Antibody Fv design against a bacterial putative addiction module antidote protein

The target is a putative addiction module antidote protein from bacteria: MIKLSPYDTAHHLDSEEMIKEYLAATCEDGTPAEIARALGTIARARGITELSQKTGLPRQTIYKALSGEGNPELATITKVADALGLQLKIVPATKNKKDAA

Starting Fv, with VH and VL each numbered sequentially: VH: DVQLQESGPSLVKPSQTLSLTCSVTGDSFSSEDWSWIRKFPGNRLEYMGYVSKDGSTYYNPSLKSRISITRDTSKNQYYLDLNSVTTEDTATYYCANKHLVYWGQGTLVTVSA VL: DIVLTQSPATLSVTPGNSVSLSCRASQSIQVFLHWYQQKSHESPRLLIKYAKLRHSGIPSRFSGSGSGTDFTLSINSVETEDFGMYFCQQSFQLPLTFGGGTKLEIK

This is the structural model for those sequences.
Amino acid sequence: MIKLSPYDTAHHLDSEEMIKEYLAATCEDGTPAEIARALGTIARARGITELSQKTGLPRQTIYKALSGEGNPELATITKVADALGLQLKIVPATKNKKDAA
Amino acid sequence: DVQLQESGPSLVKPSQTLSLTCSVTGDSFSSEDWSWIRKFPGNRLEYMGYVSKDGSTYYNPSLKSRISITRDTSKNQYYLDLNSVTTEDTATYYCANKHLVYWGQGTLVTVSA
Amino acid sequence: DIVLTQSPATLSVTPGNSVSLSCRASQSIQVFLHWYQQKSHESPRLLIKYAKLRHSGIPSRFSGSGSGTDFTLSINSVETEDFGMYFCQQSFQLPLTFGGGTKLEIK
């Protein structure tokens, strides 16, 4: 199961600026699993219960979608991102990023 | 805009307690957690621990029985006490914020008979 | 404790050349790896946050890469003020730990 230390990385992410920096670093070249896990860490920093209420998704659905394991639905990721104040965008490829993983 | 300054004795005898003060200026003392780090001769850095805004603490297990970190919000200061020092505790001691972004200048403490 | 292993221990370089410094973690730390510079008689200076993001005011010749266990700090066109010690530090779990450092010196 998940290894829990007394120090959850979500506690490190204790400001909007740090959350934005962490997400920017992950999304620049992260795999889908890494991006999902990063959103999960942010969700824990903000509060899963509040996120569940904002999105209308059950808590377990959020946990599974953002674990970095499995195949989360795009609709789920979009709802979570929106509730976190983030926006998913698809931009035209100007560099060869689409198959970097 | 945060500034940290360590103060305290530069020489401590073995078996005594090393006591240092960190004075913090700027607008964030009461809202932040504060850390102590030391650097040994030979460039090895060791994270010693922190004190939270609510007064709770974390201590590196390597030091747990000898270390105490406390804070005084009314003075914008926090403190390191390291008991029963030996010459192996000779190091430059730094105070820093929780995320290790702001560091003091460091103070060399020599433990010598 | 998470062990961070930096290599090489010393790196001699002529100013103007580019270098890469390595940091390897004993277990995955995701992107919770940060890079510091420390010159003689100074406190550590944060260079790179979360493996890849330059801290405010850091020159663009510094860049970072990696995730998981293998991380690299790159310095394009080393300048004379860049000589000194470089440390990696992880914020994935307590105690926070530092690598043993790489000394960058003039060749």

All structures and binding effects here are computed predictions, and none is an experimental measurement.

The first trial combines VH His99Phe with VL Tyr50Met, and is predicted to hurt binding badly. VH His99, in CDR-H3, hydrogen bonds to the target's Asp14 and His12 backbone. VL Tyr50, in CDR-L2, hydrogen bonds to target His12 and rests against Leu13, Glu21 and Tyr22. Neither replacement side chain can donate those bonds, a plausible cause, but the variant cannot be placed reliably and the blame cannot be divided.

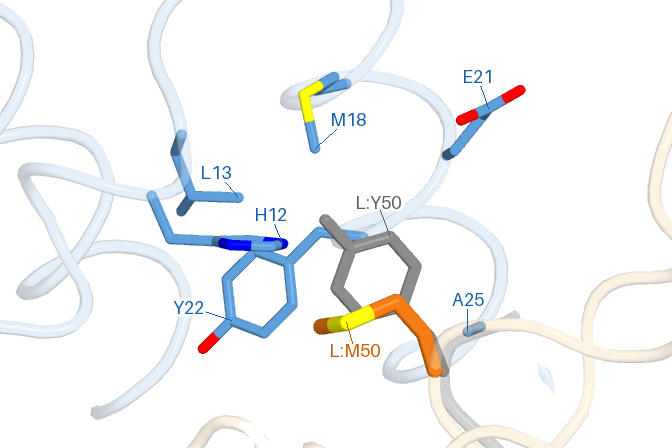
VL Tyr50Met laid onto the earlier pose near target His12, Glu21 and Tyr22, with the old side chain gray, the new one orange and target residues blue. Dashes in these pictures mark polar contacts in a single prediction; the text goes by what most predictions agree on, which may be fewer bonds.

Next, VL Tyr50Val with VL Leu53Asp is a large predicted regression from the working design, still the starting Fv. No dependable pose emerges. Valine is probably too short to cover the surface under VL Tyr50. VL Leu53 lies against target Glu21, so aspartate there may also bring like charges together.

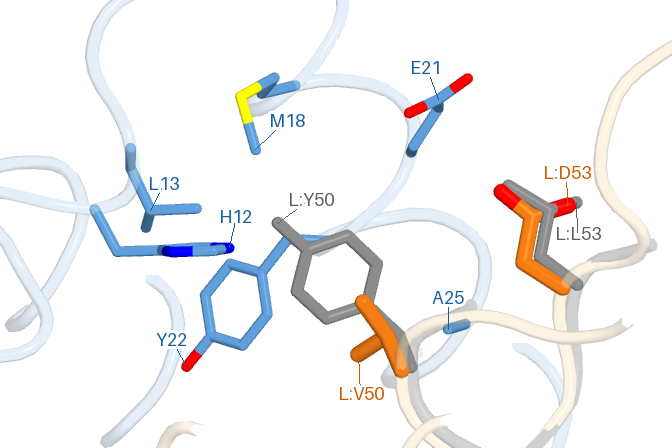
VL Tyr50Val and Leu53Asp laid onto the earlier pose near target His12, Glu21 and Tyr22.

Modelling places VH Lys98Tyr with VH His99Ser far below the working design, with the binding mode uncertain. VH Lys98 forms a salt bridge with target Asp14 and a hydrogen bond to the His11 backbone. Tyrosine lacks its charge and serine lacks the reach of VH His99, so the pair likely loosens CDR-H3's hold on this stretch of the target.

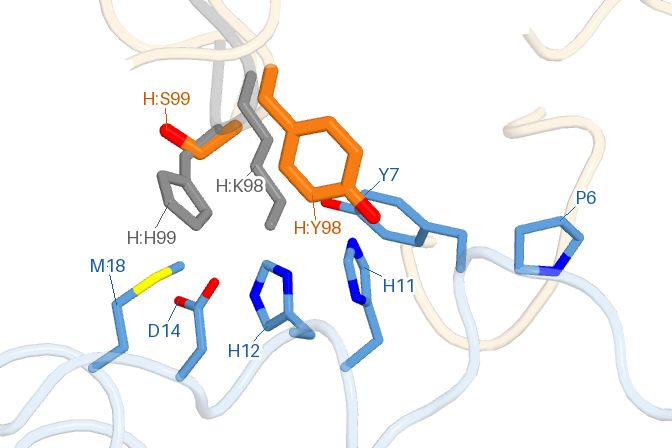
VH Lys98Tyr and His99Ser with target His11, His12, Asp14 and Met18.

With VL Phe32Tyr alone, predicted engagement is sharply reduced. The CDR-L1 phenylalanine nestles against the target's helical residues Thr9, His12 and Tyr22, whereas the variant has no trustworthy pose. The only addition is a hydroxyl, which suggests that this spot accommodates a polar ring tip poorly.

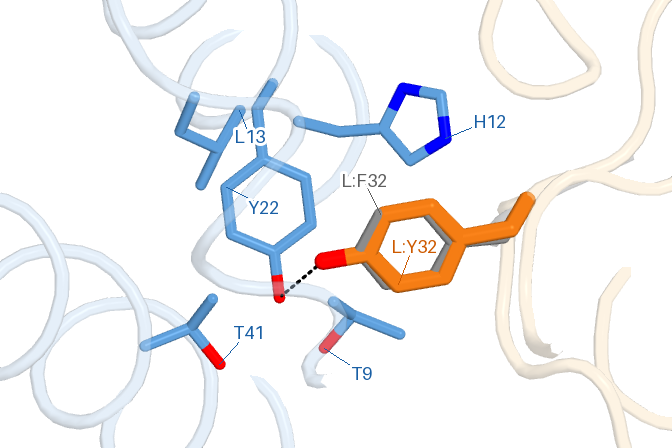
VL Phe32Tyr with target Thr9, His12, Leu13 and Tyr22.

The VL Phe32Met variant is expected to bind about as well as the working design, which stays unchanged. Methionine keeps the contacts with target Thr9, His12 and Tyr22, so a flexible nonpolar chain can apparently stand in for the ring. Nearby, VL Gln30 gains a hydrogen bond to target Tyr22, while VL Phe92 loses touch with Thr9.

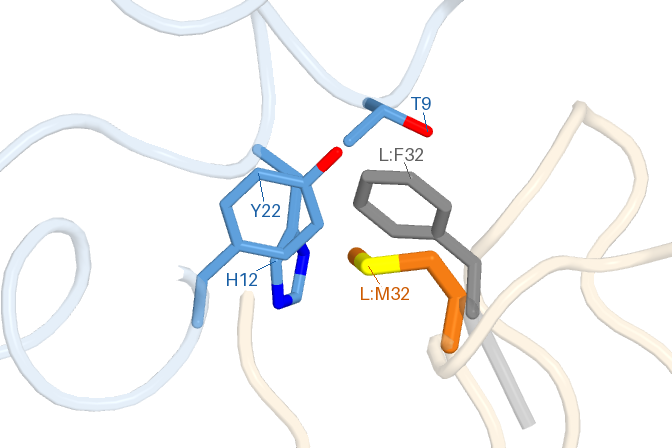
VL Phe32Met with target Thr9, His12 and Tyr22.

When VL Phe32Tyr is paired with VL Phe92Lys, modelled recognition is much poorer, and the complex is poorly defined. Lysine replaces a CDR-L3 ring that leans on target Thr9. The tyrosine swap is already very costly alone, so this shows only that lysine does not rescue it.

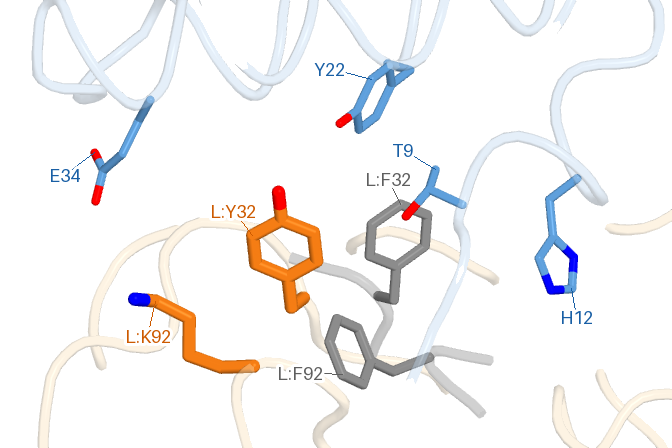
VL Phe32Tyr and Phe92Lys with target Thr9, His12, Tyr22 and Glu34.

The VL Phe32Trp swap is predicted to help binding, and it enters the working design. Tryptophan retains target Thr9, His12 and Tyr22 and also reaches Leu13. VL Gln30 picks up a contact with target Arg37, while VL Phe92 slips from Thr9. The larger, mostly nonpolar ring probably fills the site better, which also argues against simple bulk as the trouble with tyrosine.

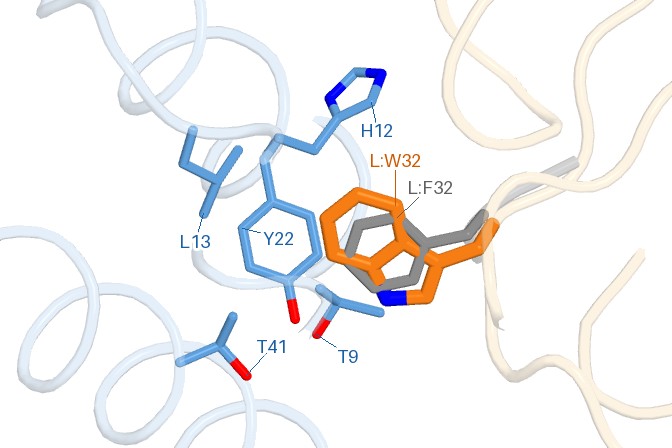
VL Phe32Trp with target Thr9, His12, Leu13 and Tyr22.

VH Tyr59Asn with VL Leu53Tyr is a predicted improvement, and both swaps are carried forward. VH 59, in CDR-H2, has no stable target contact before or after. VL Tyr53 keeps the leucine's contact with target Glu21 and extends along the helix to Ala24, while VL Lys52 takes over from VL Tyr50 against Ala25. The extra coverage may help, but neither swap is tested alone.

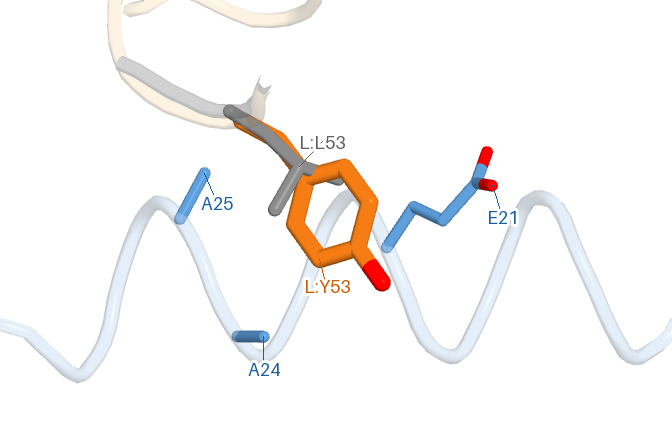
VL Leu53Tyr with target Glu21, Ala24 and Ala25.

The predictions put VH Thr57Leu with VL Tyr53Ala above the working design, which adopts both. VH Leu57 grazes target Met1 and Ile2, where threonine made no lasting contact. VL Ala53 gives up target Ala24 but still meets Glu21; meanwhile VL Tyr50 gains Met18 and VL Lys52 gains Glu28. A large ring at VL 53 thus seems unnecessary. Its removal may let CDR-L2 settle differently, though the credit could lie with either swap.

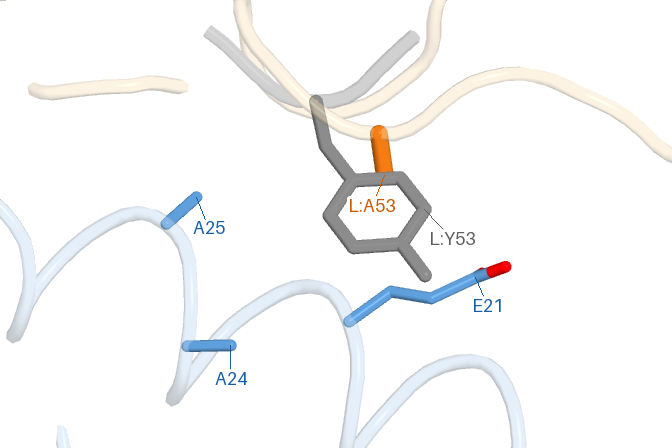
VL Tyr53Ala with target Glu21, Ala24 and Ala25.

For VH Asp33Gln with VL Leu96Trp, computed engagement is comparable to the working design, and neither is kept. Glutamine loses the CDR-H1 aspartate's hydrogen bond to target His11. In CDR-L3, leucine only brushed target Tyr7, whereas tryptophan hydrogen bonds to it and presses against both it and His12. A loss and a gain may be cancelling.

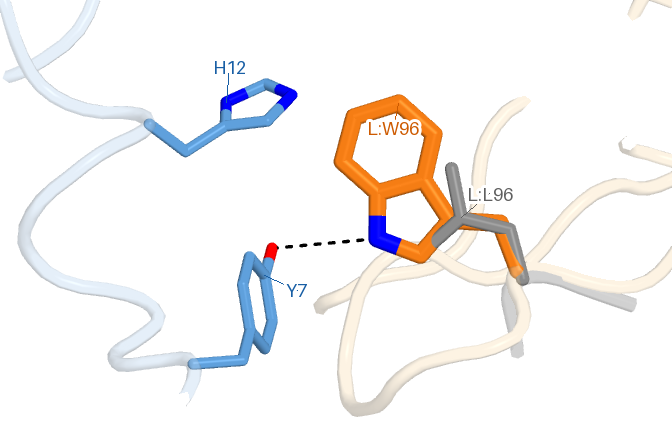
VL Leu96Trp with target Tyr7 and His12.

The variant carrying VH Asn59Leu and VL Lys52Tyr is predicted to bind far more weakly, and its position on the target is unresolved. VL Lys52 forms a salt bridge with target Asp29, hydrogen bonds to the Ala25 backbone and lies along Glu28. Removing a positive charge from this acidic patch is the likelier cause, since VH Asn59 has no consistent contact to lose.

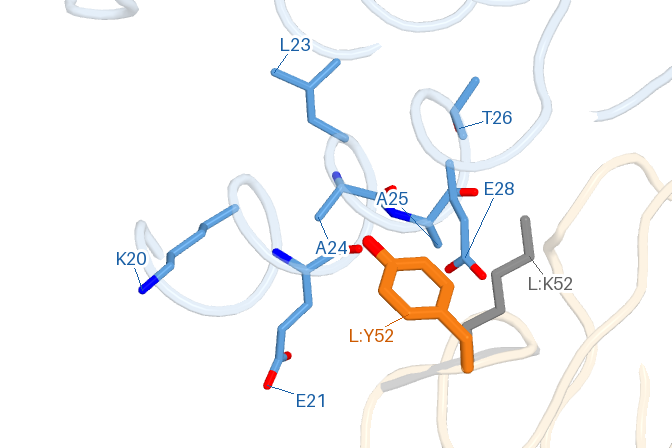
VL Lys52Tyr laid onto the earlier pose near target Ala25, Thr26 and Glu28.

With VL Tyr50Phe and VL Leu96Ala, predicted recognition is essentially intact, and the working design stands. Phenylalanine stays against target Met18, Glu21 and Tyr22 but loses Leu13 and His12, including the hydrogen bond. Alanine drops a faint contact with target Tyr7. In this background, the ring at VL 50 appears to matter more than its hydroxyl.

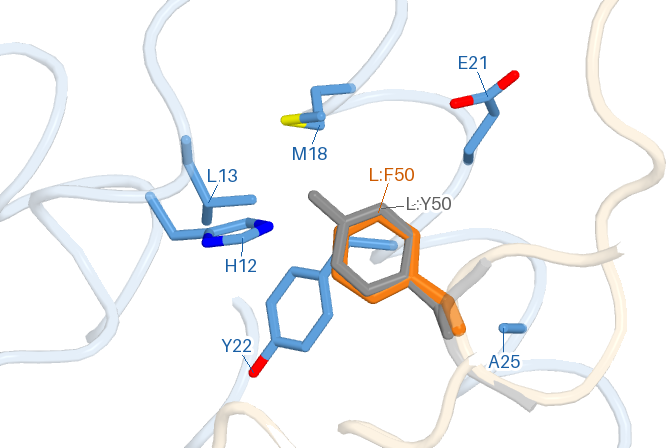
VL Tyr50Phe with target His12, Leu13, Met18, Glu21 and Tyr22.

VL Tyr50Trp together with VL Phe92Ile hurts modelled binding. Tryptophan covers target Leu13, Met18, Glu21 and Tyr22 but loses His12, while isoleucine skims Tyr7 and Thr9 much as phenylalanine did. The VL Phe50 variant also loses target His12 without evident cost, so that alone is a poor explanation. The bulkier ring may fit awkwardly, or isoleucine may contribute.

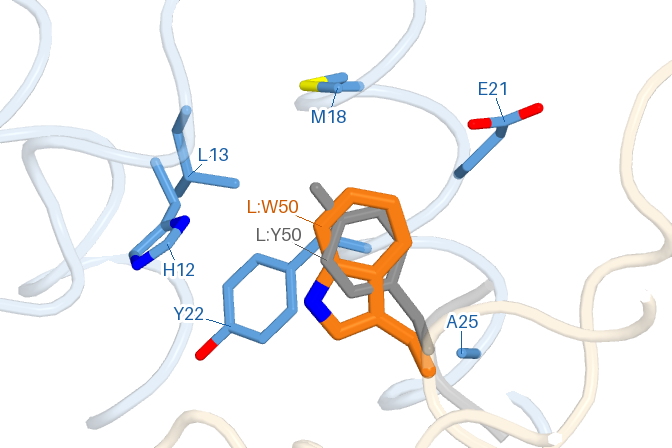
VL Tyr50Trp with target His12, Leu13, Met18, Glu21 and Tyr22.

VH Leu57Met with VH Tyr58Phe brings no appreciable predicted change, and is set aside. Methionine settles against target Ile2, replacing leucine's glancing contacts, and neither ring at VH 58 engages the target steadily. Firmer contact with the target's N-terminal tail seems to offer little.

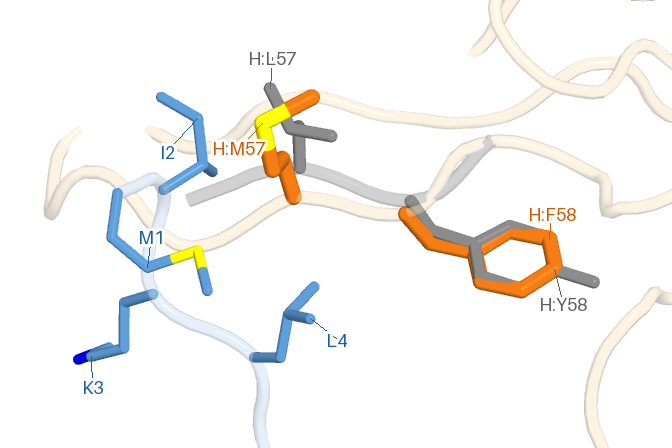
VH Leu57Met and Tyr58Phe with target Met1, Ile2, Lys3 and Leu4.

Modelling ranks VL Leu94Asn about level with the working design, so leucine stays. Both side chains sit against Tyr7 in a target loop. They are similar in size but differ in polarity, suggesting that this CDR-L3 contact need not be hydrophobic.

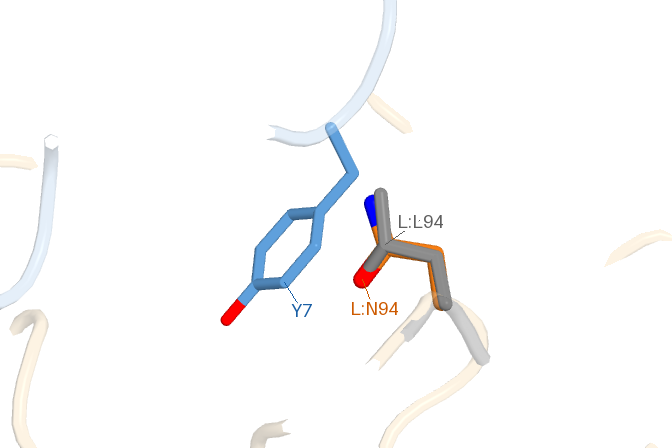
VL Leu94Asn with target Tyr7.

With VL Gln30Glu and VL Trp32Tyr, predicted engagement drops steeply. Glutamate turns a slight contact with target Arg37 into a salt bridge, and tyrosine hydrogen bonds to target Thr9 and Tyr22. However, VL 32 no longer touches target His12 or Leu13, and VL Tyr50 loses His12 and Glu21. The new polar bonds apparently cannot repay the disrupted packing, consistent with the other trials placing tyrosine at VL 32.

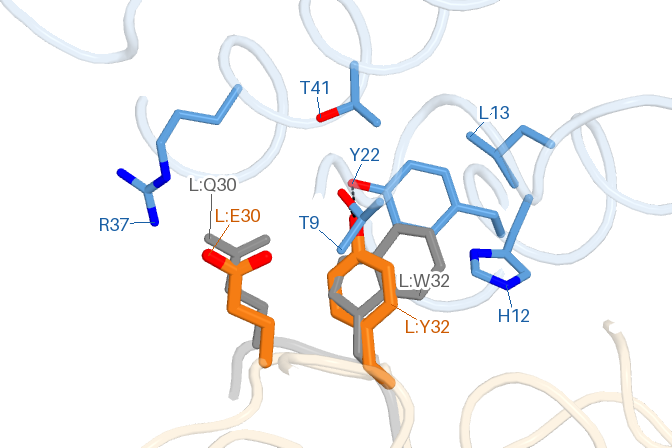
VL Trp32Tyr and Gln30Glu with target Thr9, His12, Leu13, Tyr22 and Arg37.

The best design overall carries VH Thr57Leu, VH Tyr59Asn, VL Phe32Trp and VL Leu53Ala. It is predicted to bind far better than the starting Fv, with a confidently modelled interface.

Final sequence: VH: DVQLQESGPSLVKPSQTLSLTCSVTGDSFSSEDWSWIRKFPGNRLEYMGYVSKDGSLYNNPSLKSRISITRDTSKNQYYLDLNSVTTEDTATYYCANKHLVYWGQGTLVTVSA VL: DIVLTQSPATLSVTPGNSVSLSCRASQSIQVWLHWYQQKSHESPRLLIKYAKARHSGIPSRFSGSGSGTDFTLSINSVETEDFGMYFCQQSFQLPLTFGGGTKLEIK

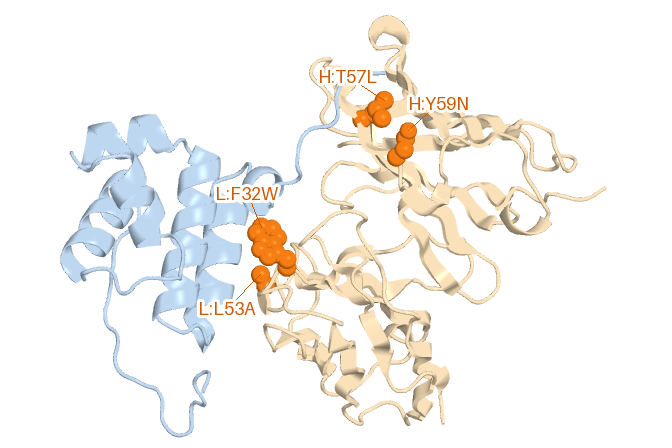
The final complex, with the target pale blue, the binder pale orange and side chains that differ from the start as orange spheres.

Against this target, the predictions favor largely nonpolar side chains over the patch formed by Thr9, His12, Leu13, Met18 and Tyr22. At VL 32, tryptophan does best, with phenylalanine and methionine behind it. At VL 50, tyrosine or phenylalanine is preferred; variants with methionine, valine or tryptophan fare worse, though each carries a second swap.

Around that patch, the predictions favor keeping partners for the target's acidic residues: VH Lys98 and VH His99 for Asp14, VL Lys52 for Asp29, and the untested framework residue VL Lys49 for Glu21. Alanine suffices at VL 53, while VH 57, VL 94 and VL 96 appear fairly tolerant. The changes to avoid are tyrosine at VL 32, loss of those lysines or the histidine, probably an acid beside target Glu21, and new polar bonds that come at the expense of the central packing.